The starting design is an antibody Fv set against a STAS domain-containing protein from Burkholderiales.

Target sequence, possibly one domain of the protein: MNATPKPARAPEVGDTLLRLPATVQLANASALWREWESKLRAEAAGVSAQAGREVRLNAAELTAFDSSALSLLLSCARLCRQHGLNLEVHSAPPALRDLARLYGLDVLLWPGAVPA

Starting design: VH: EVQLVQSGAEVKKPGESLKISCKGSGYTFTDDLFGWVRQMPGKGLEWMGMILIDFSLIYYSEKFKVQVTISADKSISTAYLQWSSLKASDTAMYYCARFDLFVGPSPLYWGQGTLVTVSS VL: DIVMTQTPLSLSVTPGQPASISCRSSQSLLYSGGKNYLHWYLQKPGQSPQLLIYEVSNRFSGVPDRFSGSGSGTDFTLKISRVEAEDVGVYYCMQNLQLPFTFGQGTKVEIK

A model of the two together, with the target as the first chain:
């Protein structure tokens, strides 16, 4: 079985956020993206239908990460752009934002935001 | 299997233009930072710049930003390094290199190099 | 830009003897969770550079255990416990803490 099934989309209401778990590293980043892709696509479609401009993602629980966390965020940002939307990453640990800055990715992931 | 295959060696004269290529395979091209490294004859390695293809985000080392253009064609998984007017001092080996944000420290994957010779 | 300074720039070693290469950065490479963003590459004659040691001390897959790295902050060392003929080439330290990424000048290792 080599199909790439998307996770089932659950309905969410109001201030729905995708939440990064405490650990986002090489071992789990791909599985997390597979779980999130359909949820994010549905959220983006809903935000667009309501004339919204952004999709929000919560990183408050994140404490352990490597560069694969940046790859996950880039995948999220790409999907949002396909819908004409911005990704907003909230409560990111300073170290994650600094890692993005060191690779020049902060302008994509935190555009116009004041550094934490 | 990740592979970076560069275009072949070039012999050019000063003032001519040149565009060399690096074609990636064995991964999703748009998920990676793709960079260029110069090695002048008998000298060390110099990082020139990089591109994140899917977002058209390009960074140039200050030394190179007016000398070369970095670009890509996402549809064929290919990155480019381009000169509008070559100088003899551009004679060097040029490597492409790829960071894999999913796999580890970077850069992990290097092309075979493209030797560019600029002489009168 | 972070300046990476290697010493010595050239090293001639009797086979079987140890070699040591120093790399100093113009600012600390220690960041995020105690990680130092310092790597070592080997360029054998006629070949592309290849990763040897990442994050100071971790040997990349297939790298013999005679290679070891150490250091933190601004001072780093690559050691080869017993130099073999296949170890000939130019060794570079490299930082990817911040753009632009920069290499040391290289240390050419030859067999005497």
């Amino acid at each position: 079985m080599n199909a790439t099934p998307k996770p089932a989309r659950a309905p969410e209401v109001g201030d729905t956020l995708l939440r990064l778990p405490a650990t986002v590293q090489l071992a789990n980043a791909s599985a997390l993206w597979r779980e999130w892709e359909s949820k994010l696509r549905a959220e983006a479609a809903g935000v667009s239908a309501q004339a919204g401009r952004e999709v929000r993602l919560n990183a408050a629980e994140l404490t352990a990460f490597d560069s694969s966390a940046l790859s996950l965020l880039l995948s999220c940002a790409r999907l949002c752009r396909q819908h004409g939307l911005n990704l907003e990453v909230h409560s990111a640990p300073p170290a994650l934002r600094d890692l993005a800055r060191l690779y020049g990715l902060d302008v994509l992931l935190w555009p116009g935001a004041v550094p934490a | 299997e990740v592979q970076l295959v560069q275009s072949g060696a070039e012999v050019k004269k000063p003032g001519e233009s040149l565009k060399i290529s690096c074609k990636g395979s064995g991964y999703t091209f748009t998920d990676d930072l793709f960079g260029w490294v110069r090695q002048m004859p008998g000298k060390g390695l110099e990082w020139m710049g990089m591109i994140l293809i899917d977002f058209s985000l390009i960074y140039y080392s200050e030394k190179f930003k007016v000398q070369v253009t970095i670009s890509a064609d996402k549809s064929i998984s290919t990155a480019y390094l381009q000169w509008s007017s070559l100088k003899a001092s551009d004679t060097a080996m040029y490597y492409c290199a790829r960071f894999d944000l999913f796999v580890g420290p970077s850069p992990l994957y290097w092309g075979q190099g493209t030797l560019v010779t600029v002489s009168s | 830009d972070i300046v990476m300074t290697q010493t010595p720039l050239s090293l001639s070693v009797t086979p079987g003897q140890p070699a040591s290469i120093s790399c100093r950065s113009s600012q600390s490479l220690l960041y995020s969770g105690g990680k130092n963003y310092l790597h070592w590459y080997l360029q054998k004659p006629g070949q592309s550079p290849q990763l040897l040691i990442y994050e100071v001390s971790n040997r990349f897959s297939g790298v013999p255990d005679r290679f070891s790295g150490s250091g933190s902050g601004t001072d780093f060392t690559l050691k080869i416990s017993r130099v073999e003929a296949e170890d000939v080439g130019v060794y570079y330290c490299m930082q990817n803490l911040q753009l632009p990424f920069t290499f040391g000048q290289g240390t050419k290792v030859e067999i005497k």

Binder residues carry H: (heavy chain) or L: (light chain), target residues have no prefix, and numbering is sequential along each chain. All structures and outcomes here are model predictions, untested by experiment.

In CDR-H3, H:L101 makes backbone hydrogen bonds with S67 and S68, while H:F102 lies against L26, A29, S68 and S71. H:D31 and H:D54 form salt bridges with R78. H:L52, H:F55 and H:L57 cover a largely hydrophobic patch including L74, A77, L105, V107 and L108. H:L33, H:M50 and L:F101 surround Y103, which hydrogen-bonds to L:N96, while L:Y31 and L:Y37 rest on D98 and L99, respectively.

Each step mutates the template, the best design so far.

## Step 1

Q: What do H:L101->K and L:Y31->D do?

A: Predicted binding is reduced. No reliable pose emerges, but lysine adds charge where leucine meets S67, and aspartate may repel D98. The starting design remains the template.

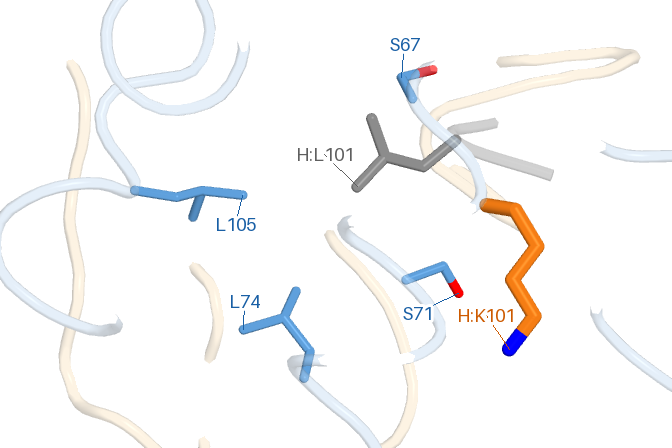
H:L101->K near S67, S71, L74 and L105, with the old side chain gray, the new one orange and target residues blue. Each close-up shows one of several predicted models, with close polar atoms joined by dashes; a bond that most other predictions lack is treated as absent in the text.

## Step 2

Q: How do H:V103->T and L:Y31->R fare?

A: The pair is predicted to be damaging and is dropped. H:V103 only grazes L26 in the template. Arginine could in principle pair with D98, but the variant's placement is too uncertain to show this.

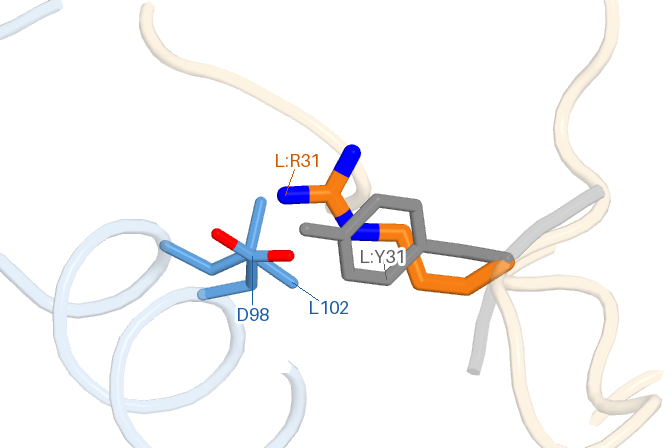
L:Y31->R beside D98 and L102.

## Step 3

Q: What follows from H:F34->I, H:L101->I and H:F102->Y?

A: Predicted affinity decreases, so the template stays. H:F34 has no stable target contact, whereas the other two sit against S67 and S68. Without a dependable pose, the cause is unresolved.

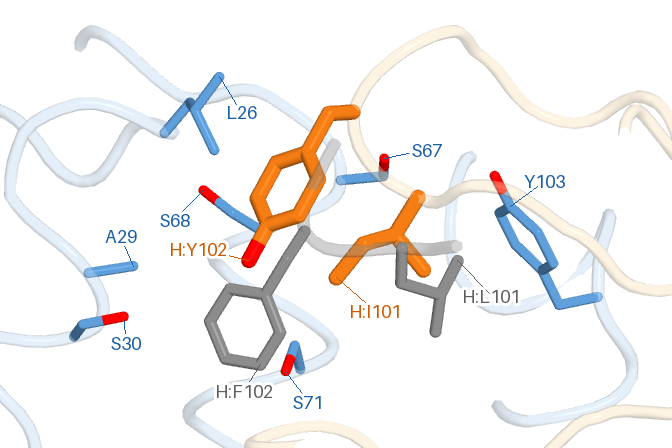
H:L101->I and H:F102->Y near L26, S67, S68 and Y103.

## Step 4

Q: What is the effect of H:L57->H, L:Y31->R and L:Q98->M?

A: Predicted binding is reduced, and none is kept. Histidine may be too polar for the leucine's place against L105, V107 and L108, though the new contacts are uncertain. L:Y31 has now been replaced in three losing variants, but never alone.

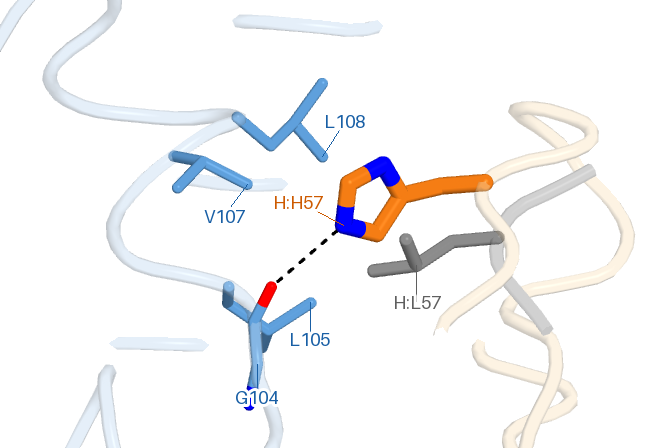
H:L57->H beside G104, L105, V107 and L108.

## Step 5

Q: What if H:L101->I and H:F102->Y are made by themselves?

A: They are predicted to be damaging and are discarded, so the loss in step 3 does not require H:F34->I. The pose is again unreliable; perhaps tyrosine's extra hydroxyl crowds the surface around L26 and S68.

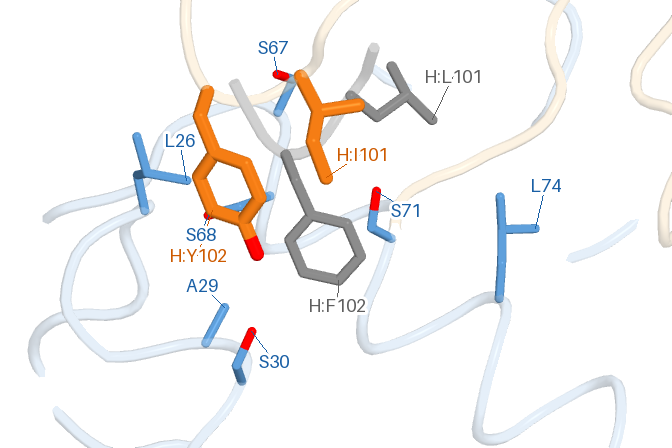
H:L101->I and H:F102->Y laid onto the template's pose, near L26, S67, S68 and S71.

## Step 6

Q: How do the smaller, polar H:L101->T and H:F102->S compare?

A: Predicted affinity decreases, leaving the template as it is. Hydroxyls could bond with the target's serines, but no trustworthy pose supports that. Shedding both hydrophobic side chains may cost too much.

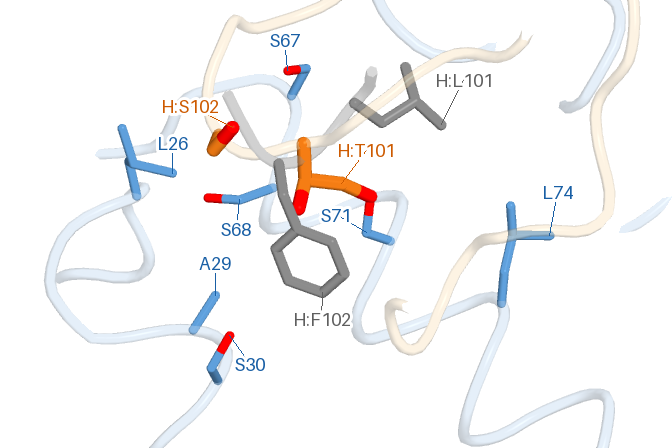
H:L101->T and H:F102->S near L26, S67, S68 and S71.

## Step 7

Q: What comes of H:F102->A, L:N96->T and L:L97->V?

A: Predicted binding is improved, and this becomes the template. Alanine only brushes L26, S68 and S71, L:T96 lacks the hydrogen bond to Y103, and H:L52 leaves L74. L:V97, like the leucine, hardly reaches L102. These contacts do not explain the gain.

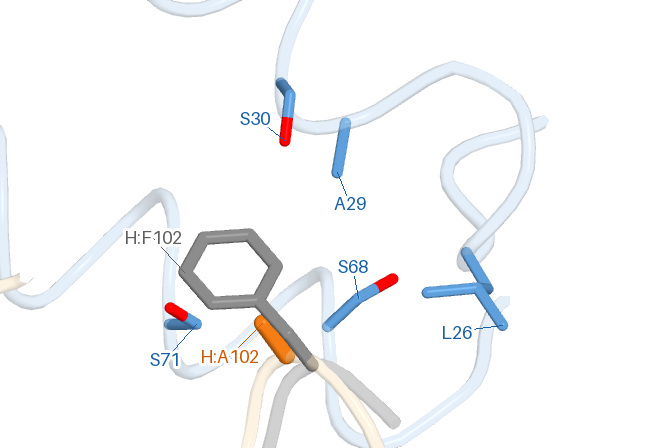
H:F102->A beside L26, A29, S68 and S71.

## Step 8

Q: What do H:L101->I and L:F101->Y do on this template?

A: Predicted affinity increases greatly, and both are carried forward. Where leucine lies against S67 and Y103, isoleucine nestles among L70, S71, L74, Y103 and L105, with a backbone hydrogen bond to Y103. H:A102 takes over the backbone bond to S68. L:Y101 trades packing against Y103 for a hydrogen bond to the L102 backbone, which phenylalanine's ring cannot offer.

Either mutation could drive the gain. H:L101->I also appears in the losing steps 3 and 5, so it may need a small neighbour at H:102.

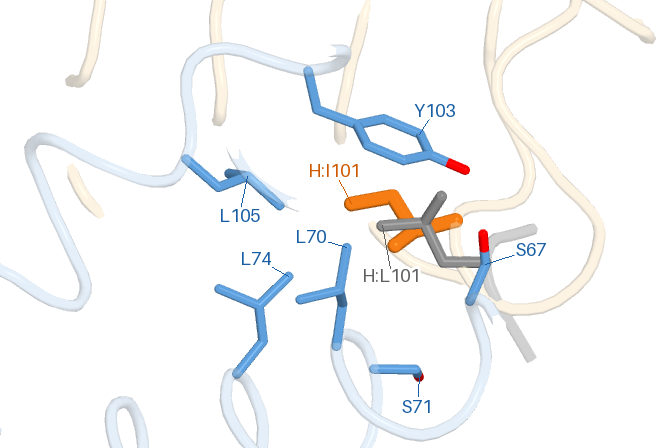
H:L101->I among S67, L70, S71, L74, Y103 and L105.

## Step 9

Q: How do H:F55->E, H:A102->W and L:Y37->F fare?

A: They are predicted to be severely damaging and are rejected. Glutamate forms salt bridges with R78 and R81, but retains only L108 from the ring's packing. Tryptophan reaches L26 but loses the backbone bond to S68, and H:I101 leaves L70 and L74. L:F37 keeps L102 and adds L99. The new charge pairs apparently cannot offset the losses.

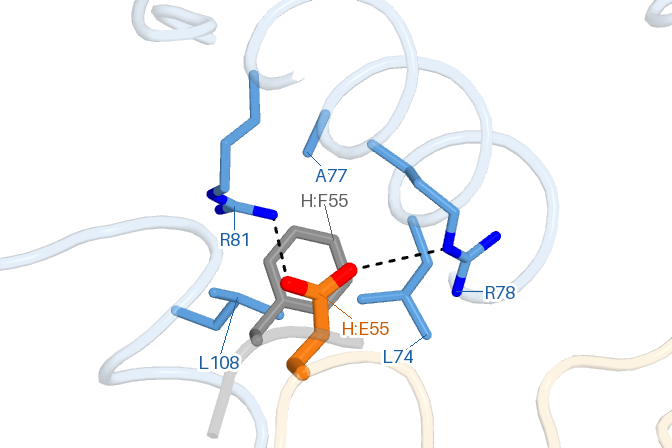
H:F55->E near L74, A77, R78, R81 and L108.

## Step 10

Q: What is the effect of H:P107->G and L:T96->H?

A: The pair is predicted to be advantageous and joins the template. Threonine only skims L102, whereas histidine's ring rests against Y103, as H:F99 now does. H:I101 lets go of L74 and Y103, but its backbone and that of H:A102 bond to S67. H:107 has no lasting contact either way; glycine may help the loop resettle.

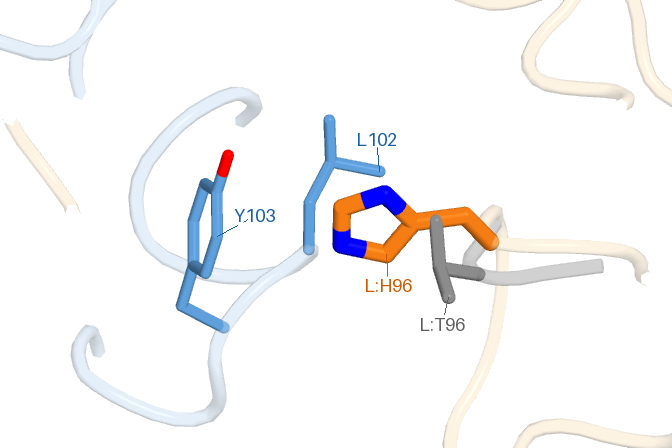
L:T96->H beside L102 and Y103.

## Step 11

Q: What follows from H:L33->F, H:I53->P, L:V56->A and L:V97->A?

A: Predicted affinity increases, and all four are kept. H:33 shifts from Y103 to L105, a suitable hydrophobic partner for phenylalanine. H:L57 gains L108, and L:Y37 gains L99. The other mutated residues make little or no target contact but could act through loop shape, so the credit cannot be assigned.

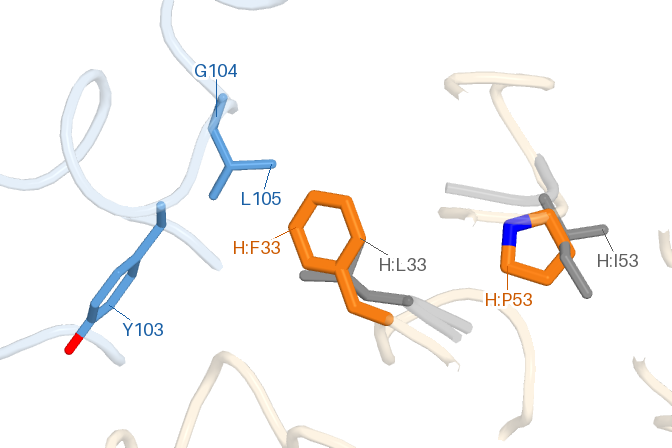
H:L33->F and H:I53->P, shown with Y103, G104 and L105.

## Step 12

Q: What comes of H:T30->E and H:F55->Q?

A: Predicted binding is reduced, and the template stands. H:E30 newly meets R78. Glutamine hydrogen-bonds to R81 and keeps L108, but gives up the ring's contacts with L74, A77 and R78. Together with step 9, this suggests that polar bonds replace hydrophobic cover poorly at H:55.

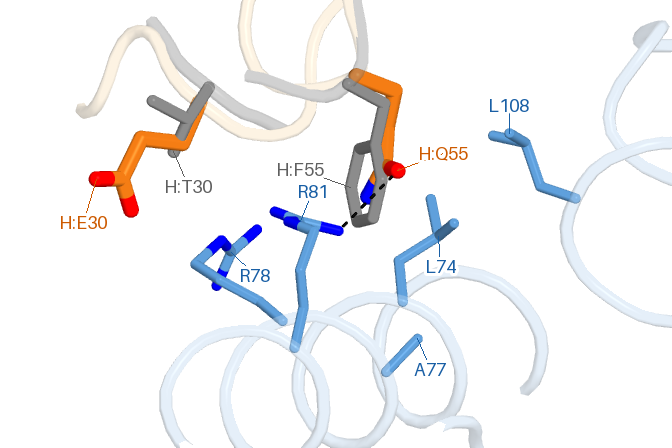
H:F55->Q and H:T30->E, shown with L74, A77, R78, R81 and L108.

## Step 13

Q: What do H:F33->M and L:Y101->S do?

A: Predicted affinity decreases, and neither is retained. Methionine loses the ring's contact with L105 and only grazes Y103. Serine is probably too short to reach the L102 backbone, which bonds to L:H96 instead. Either loss could be responsible.

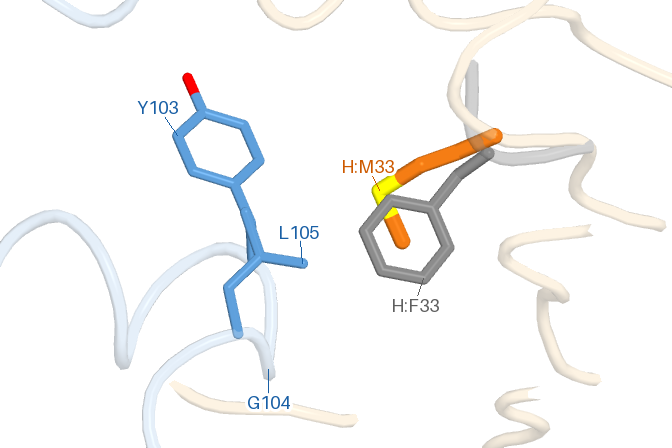
H:F33->M near Y103, G104 and L105.

## Step 14

Q: How do H:T30->S, H:L57->F, L:Y37->F and L:L99->Y fare?

A: Predicted binding is sharply reduced, and the set is dropped. H:F57 covers V107 and L108 as leucine does, while H:30 and L:99 remain marginal to the interface. L:F37 loses the target's L99, H:I101 loses S71, and H:A102 loses its bond to S67, although H:F33 and H:I101 gain Y103. L:Y37->F occurs in both severe losses, hinting that the hydroxyl matters, but it is never tested alone.

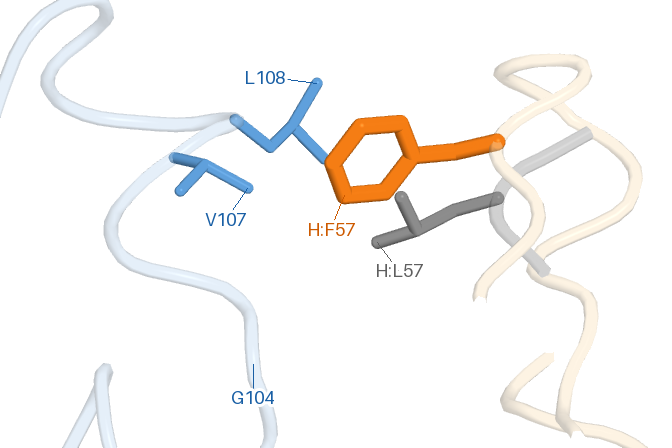
H:L57->F beside G104, V107 and L108.

## What the target wants

The best design is the template from step 11, with a confidently modelled interface and predicted binding greatly improved over the start. It carries H:L33->F, H:I53->P, H:L101->I, H:F102->A, H:P107->G, L:V56->A, L:N96->H, L:L97->A and L:F101->Y.

Final design: VH: EVQLVQSGAEVKKPGESLKISCKGSGYTFTDDFFGWVRQMPGKGLEWMGMILPDFSLIYYSEKFKVQVTISADKSISTAYLQWSSLKASDTAMYYCARFDIAVGPSGLYWGQGTLVTVSS VL: DIVMTQTPLSLSVTPGQPASISCRSSQSLLYSGGKNYLHWYLQKPGQSPQLLIYEASNRFSGVPDRFSGSGSGTDFTLKISRVEAEDVGVYYCMQHAQLPYTFGQGTKVEIK

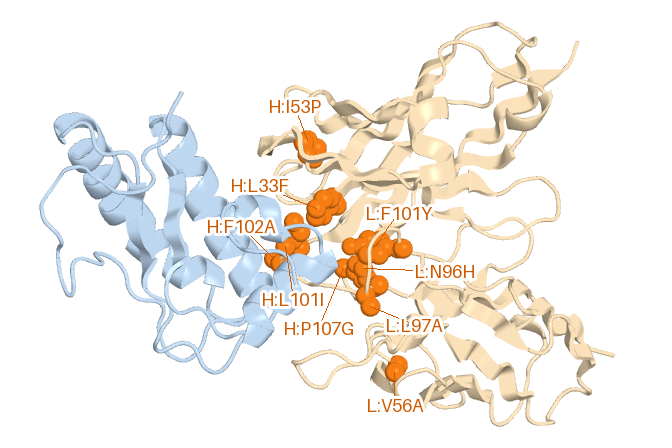
The final complex, with the target pale blue, the binder pale orange and side chains that differ from the start as orange spheres.

Because every step combines mutations, preferences at single positions are inferences. The predictions favor hydrophobic side chains over L74, A77, L105, V107 and L108, supplied by H:F33, H:F55 and H:L57, with the acidic H:D31 and H:D54 pairing with R78. In CDR-H3 they favor isoleucine at H:101 beside a small alanine at H:102, with the loop backbone bonding to S67 and S68. Rings suit the stretch from L99 to G104: H:F99 and L:H96 meet Y103, L:Y31 and L:Y37 cover L102, and L:Y101 and H:Y59 hydrogen-bond to the target backbone.

The predictions disfavor variants with polar replacements at H:55 or H:57, charge at L:31 or H:101, bulky rings at H:102, phenylalanine at L:37, or the rings at H:33 and L:101 removed together.